# Designing a nanobody against a DUF4197 protein

The target is a DUF4197 domain-containing protein from Gammaproteobacteria.

Target sequence: MKTASTWMFLTFLFLTPAHADFGKMLEDFKSAGKTMLGQEQSHDGEGLANDTIIDGLREALTLGSQRAIDTIGQEGGFLNNAAIRIPLPPRVQKVSDVMKKFGMSQLADDFENSMNRAAEQAAPEATSILVDAIRSMSISDAKTILQGDQDAATRYFEDKTRPRLATLFSPIVEDSLNNVGATRYYNQLDSKMQAVPVVGQNLNVDLNEYVTQQALDGLFIMLAAEEQKIRENPAARTTSLLKQVFGK

Starting nanobody, numbered sequentially along the chain: QVQLQESGGGLVQAGDSLRLSCAASGRTDSIKTMGWFRQAPGKEREFVAASAYGGLYADSVKGRFTISRNNAKNTVYLQMNSLKPEDTAVYYCVAGERRYVVLLTSEENVDYWGQGTQVTVSS

All structures and outcomes here come from computation, not from laboratory measurement.

## Trial 1

What does G55->F do in the binder's CDR2 loop?

Prediction: Binding is greatly reduced. G55 only grazes target A82, and with phenylalanine no reliable complex emerges. The loop may need glycine's flexibility or small size. The starting design remains the lead.

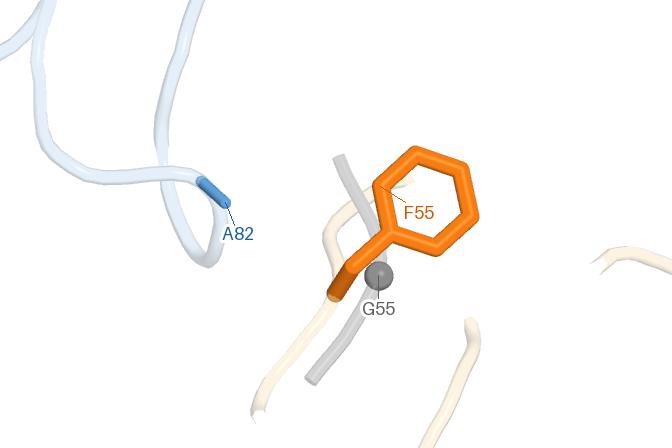
Binder G55->F beside target A82, with the old residue gray, the new one orange and the target blue. Here and below, any dashes link polar atoms that lie close in one sampled model; some don't hold up in repeat predictions, and the text doesn't count them.

## Trial 2

How does Y53->R, also in CDR2, fare?

Prediction: Binding is improved. Tyrosine merely brushes target R85 and Q214. Arginine rests against target I84, R85 and P87, hydrogen-bonds to the I84 backbone and to Q214's backbone and side chain, and forms a salt bridge with D217. Its reach and positive charge seem to suit this polar site. This variant becomes the current lead.

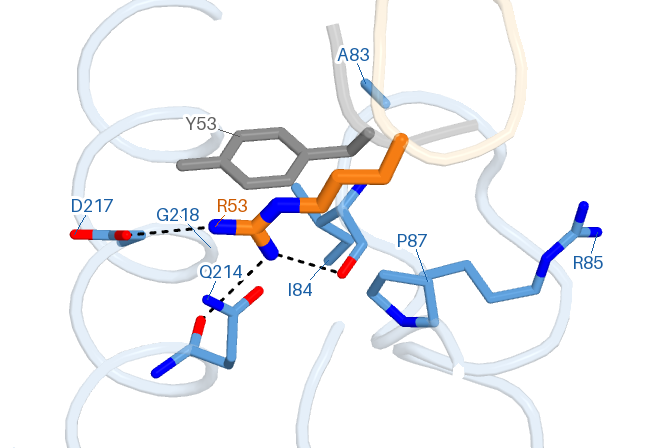
Binder Y53->R with target I84, R85, P87, Q214 and D217.

## Trial 3

What follows from V101->Y in CDR3?

Prediction: The variant binds more tightly. Valine scarcely reaches target A83 and I221, whereas tyrosine lies against both and hydrogen-bonds to the A83 backbone, probably filling unused space. Nearby, binder Y100 gains a hydrogen bond to the target T154 backbone. Y101 is carried forward.

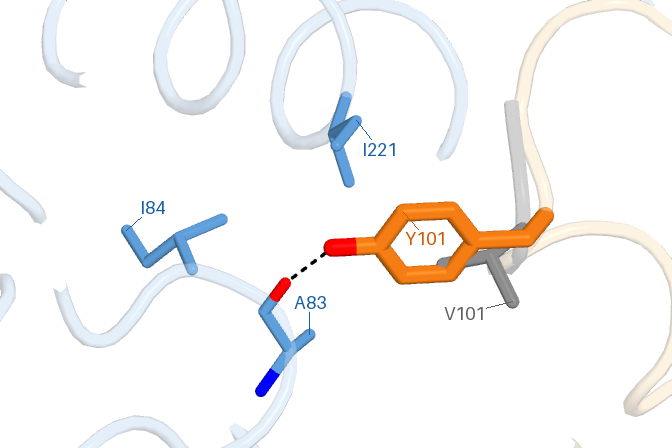
Binder V101->Y with target A83, I84 and I221.

## Trial 4

Does L103->M in CDR3 make a difference?

Prediction: Binding is essentially unchanged. Leucine touches target D151, A224 and Q228. The more flexible methionine keeps these contacts, adds target Q150 and hydrogen-bonds through its own backbone to Q228, but the additions bring no clear benefit. The current lead keeps leucine.

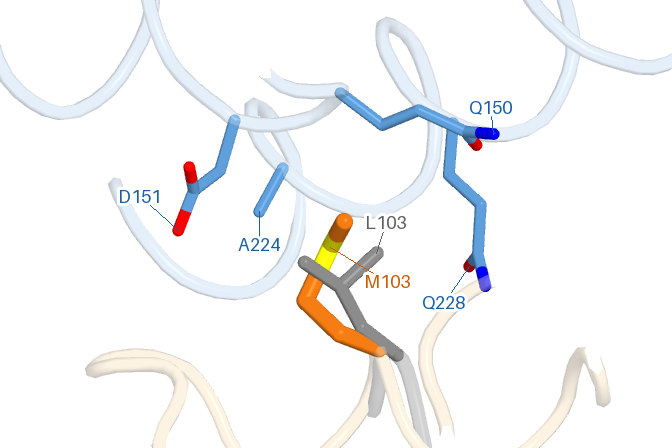
Binder L103->M with target Q150, D151, A224 and Q228.

## Trial 5

What happens when L56->M in CDR2 joins S106->N and E108->K in CDR3?

Prediction: Together they give a gain. M56 retains leucine's contact with target A83 but loses A82. N106 hydrogen-bonds to target E232, which serine hardly reaches, and K108 removes a negative charge near that same glutamate. Binder N109 also gains a hydrogen bond to target Q228. A better match to E232 is a plausible cause, though the substitutions' effects cannot be separated. All three enter the current lead.

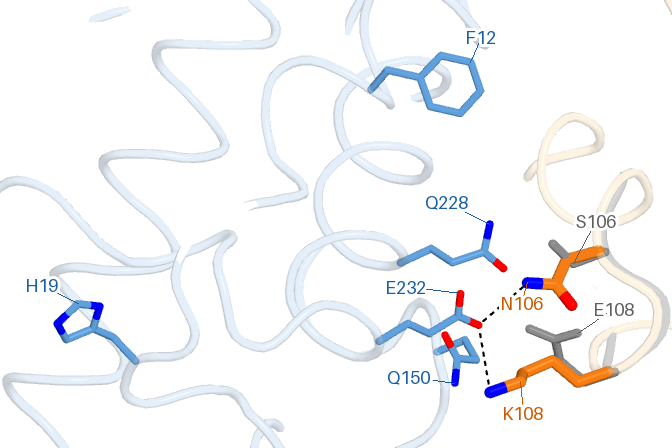
Binder S106->N and E108->K with target Q150, Q228 and E232.

## Trial 6

What does L103->M do in this background?

Prediction: This time binding is improved. Leucine touches target D151 and Q228, while methionine touches Q150 and D151, and binder R98 settles against target D149. These small shifts do not clearly explain the difference from trial 4, but a substitution's value evidently can depend on its surroundings. M103 is kept.

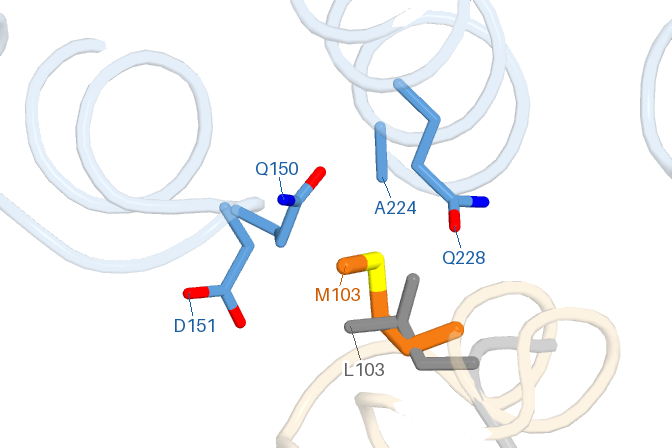
Binder L103->M with target Q150, D151, A224 and Q228.

## Trial 7

How does CDR2 respond to R53->F, G55->V and D59->I together?

Prediction: The result is a large loss, with no dependable binding pose. Phenylalanine cannot reproduce R53's bonds to target I84, Q214 and D217. Valine adds bulk near target A82 and A83, while binder D59 has no stable target contact to lose. No single substitution can be blamed, and none is kept.

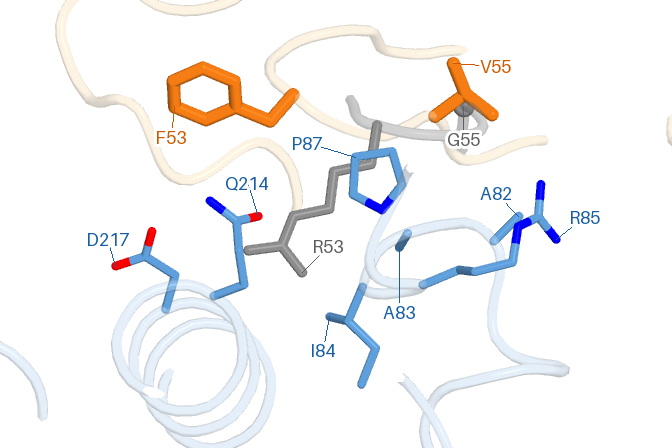
Binder R53->F and G55->V, overlaid on the earlier design's pose, with target A82, A83, I84, Q214 and D217.

## Trial 8

What about R53->M alone?

Prediction: The variant binds far more weakly and again lacks a reliable pose. Methionine is long and flexible, but offers neither a charge for target D217 nor hydrogen-bond donors for I84 and Q214. The current lead appears to depend on this polar anchor, although the starting design holds a pose with tyrosine here. R53 stays.

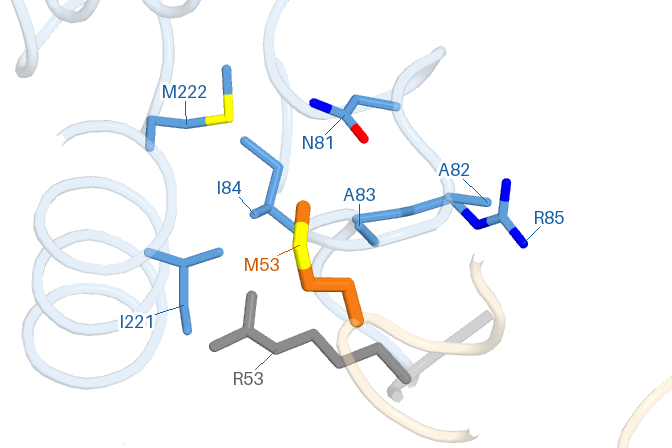
Binder R53->M, overlaid on the earlier design's pose, with target A83, I84 and R85.

## Trial 9

What is the effect of A52->E in CDR2?

Prediction: Binding is sharply reduced. Alanine lightly touches target A82 and A83, glutamate finds no lasting partner, and binder R53 loses contact with A83. The contacts explain little, though a larger, charged residue might disturb the loop. A52 is retained.

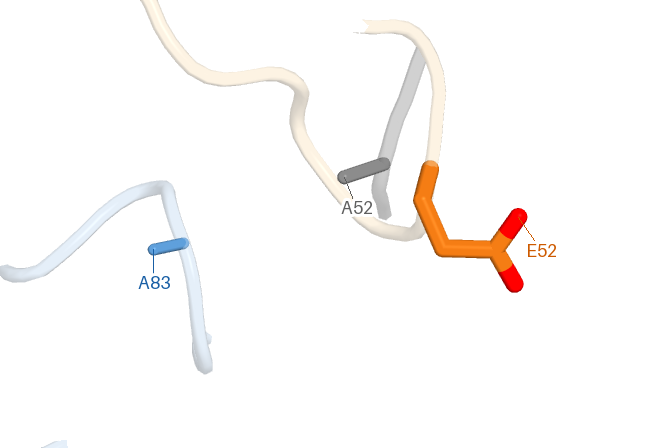
Binder A52->E near target A83.

## Trial 10

Where does Y57->T in CDR2 lead?

Prediction: It leads to a large loss. Neither residue consistently touches the target, yet binder G54 loses its backbone hydrogen bond with target A82, and binder R53 slips off A83. Tyrosine may support the loop's shape from within the nanobody. The current lead stands.

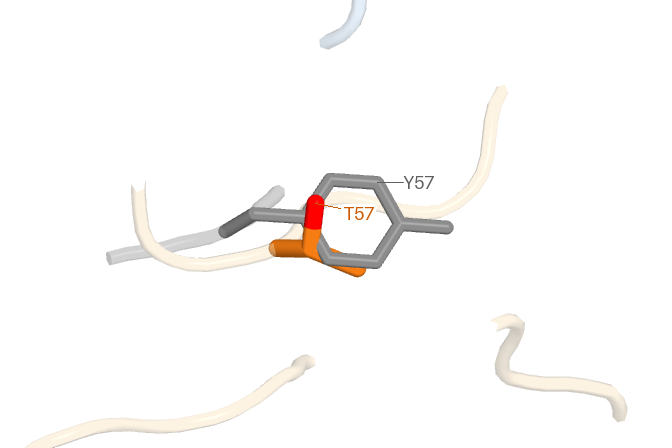
Binder Y57->T, with no target residue close enough to be drawn.

## Trial 11

What comes of Y57->G in CDR2 with Y100->R and V102->N in CDR3?

Prediction: Binding is greatly reduced, and the pose shifts. Y100 normally nestles among target D151, T154, R155, E158, F220, I221 and A224, hydrogen-bonding to E158 and the T154 backbone. Arginine instead pairs with target D149. N102 trades valine's nonpolar contacts with target I221, A224 and A225 for contact with D151 and a hydrogen bond to the A224 backbone. G57 just grazes target R85, and binder R53 loses its salt bridge. Any of the substitutions could contribute, and all are dropped.

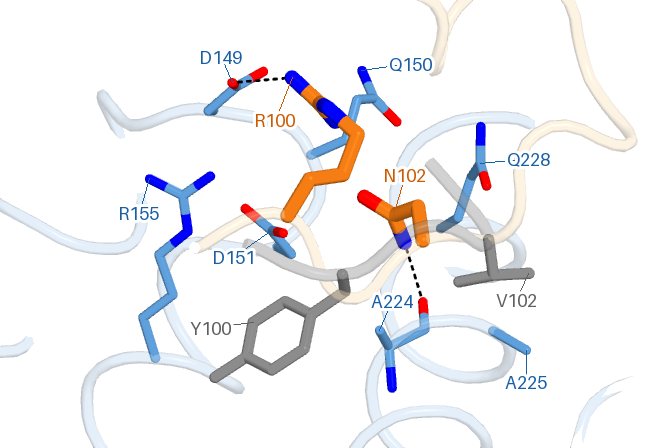
Binder Y100->R and V102->N with target D149, D151, R155, A224 and A225.

## Trial 12

How does Y101->I compare with the current lead?

Prediction: It binds more weakly. Isoleucine still meets target I221 but gives up the contact and hydrogen bond with A83, and new backbone bonds from binder G55 to target A82 and A83 do not compensate. Like valine, it is probably too short to span the site. Y101 remains.

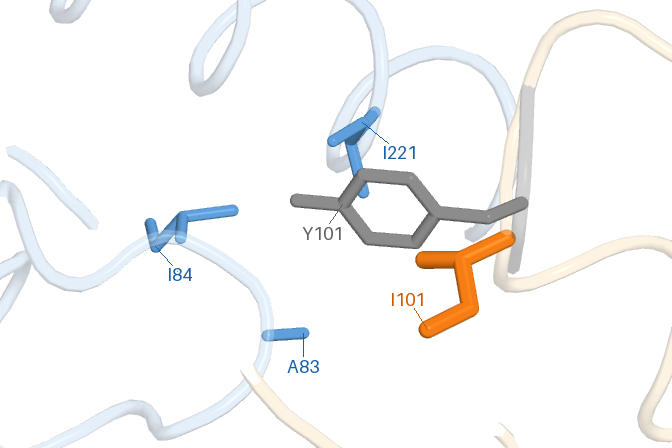
Binder Y101->I with target A83, I84 and I221.

## Trial 13

What does N106->T do in CDR3?

Prediction: Binding is much reduced. Asparagine hydrogen-bonds to target E232, which threonine, like the original serine, hardly reaches. Binder R98 also loses its salt bridge with target D151. The longer amide seems better placed than a short hydroxyl side chain, so N106 stays.

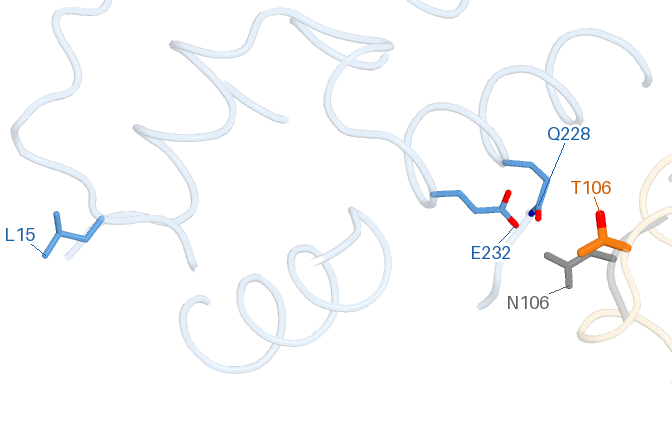
Binder N106->T with target Q228 and E232.

## Trial 14

How does R99->W in CDR3 turn out?

Prediction: The variant binds far more weakly. Arginine lies along target R155 and forms salt bridges with E158 and D159. Tryptophan gives these up and only skims target D217, suggesting that this acidic patch favors charge over aromatic bulk. R99 is kept.

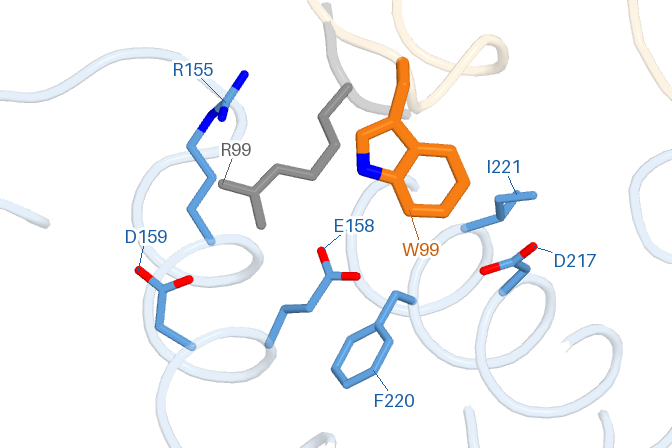
Binder R99->W with target R155, E158, D159 and D217.

## Trial 15

And what of its neighbor, with R98->N?

Prediction: This is a large loss. Arginine pairs with target D149 and D151, whereas the shorter, neutral asparagine only hydrogen-bonds to D151. That bond apparently cannot replace the charge attraction. The current lead keeps R98.

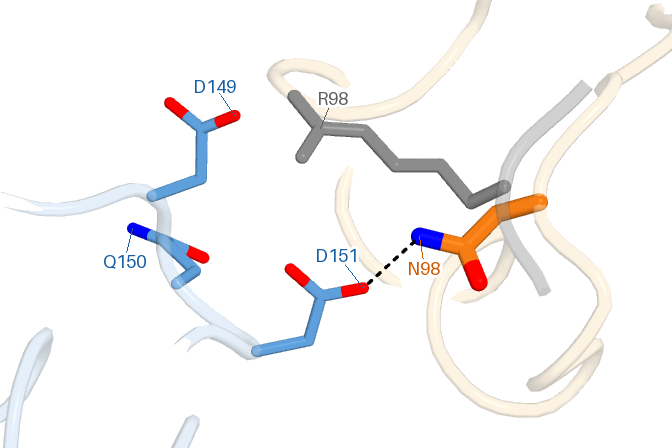
Binder R98->N with target D149, Q150 and D151.

## Trial 16

What if CDR3 takes R98->Q, Y100->R and Y101->V at once?

Prediction: Binding falls steeply, and no credible pose is found. The substitutions remove the charge facing target D149 and D151, the ring beside F220, and the tyrosine reaching A83. Their individual shares are unknown, and none is adopted.

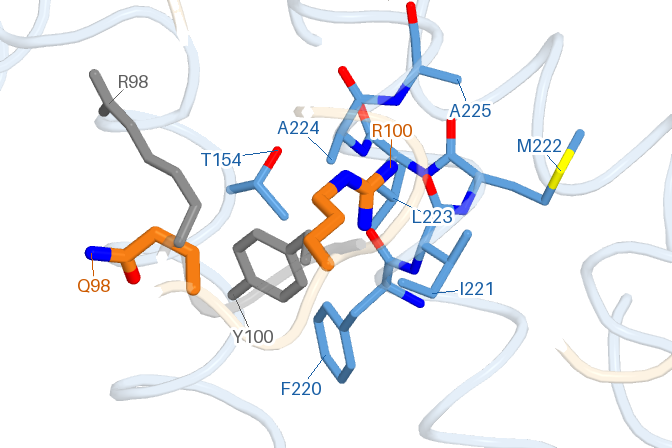
Binder R98->Q and Y100->R, overlaid on the earlier design's pose, with target T154, F220, I221 and A224.

## Trial 17

How do D59->N in CDR2 and Y100->K and M103->R in CDR3 act together?

Prediction: Binding is greatly reduced, and the nanobody docks differently. N59 gains a hydrogen bond to target R85. K100 forms a salt bridge with target E158 but loses tyrosine's broad packing, while residue 103 moves from target Q150 and D151 to A83 and I221. The new polar bonds seem poor compensation, though the cause is not isolated. The current lead stands.

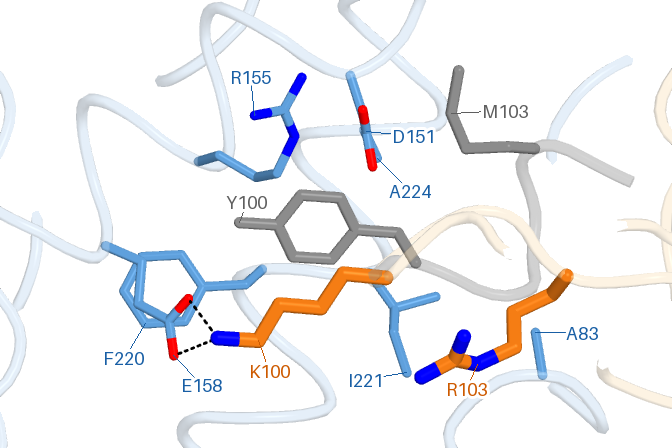
Binder Y100->K and M103->R with target A83, D151, E158, F220 and I221.

## What this target wants

The best design comes from trial 6 and carries Y53->R, L56->M, V101->Y, L103->M, S106->N and E108->K. It is predicted to bind far more tightly than the start, with a confidently modelled interface.

Final sequence: QVQLQESGGGLVQAGDSLRLSCAASGRTDSIKTMGWFRQAPGKEREFVAASARGGMYADSVKGRFTISRNNAKNTVYLQMNSLKPEDTAVYYCVAGERRYYVMLTNEKNVDYWGQGTQVTVSS

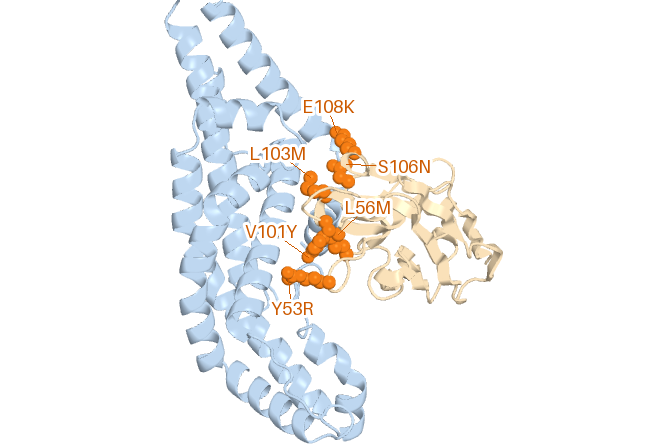
The final complex, with the target pale blue, the binder pale orange and side chains that differ from the start as orange spheres.

The predictions favor arginines facing the target's acidic patches: binder R53 at D217, R98 at D149 and D151, and R99 at E158 and D159. Neutral replacements in the lead fare badly at each position.

At the center, they favor binder Y101 spanning target A83 and I221. Binder Y100 fits between the helices bearing target T154 and F220, with V102 against I221, A224 and A225, although neither is tested alone. At the edge, they favor binder M103 beside target Q150 and D151, depending on background, and N106 reaching target E232. Avoiding a negative charge at binder 108 may also help.

Finally, the predictions argue against shortening the side chains at binder 101 and 106, enlarging A52 or G55, or replacing Y57, even though these CDR2 residues make little or no contact with the target.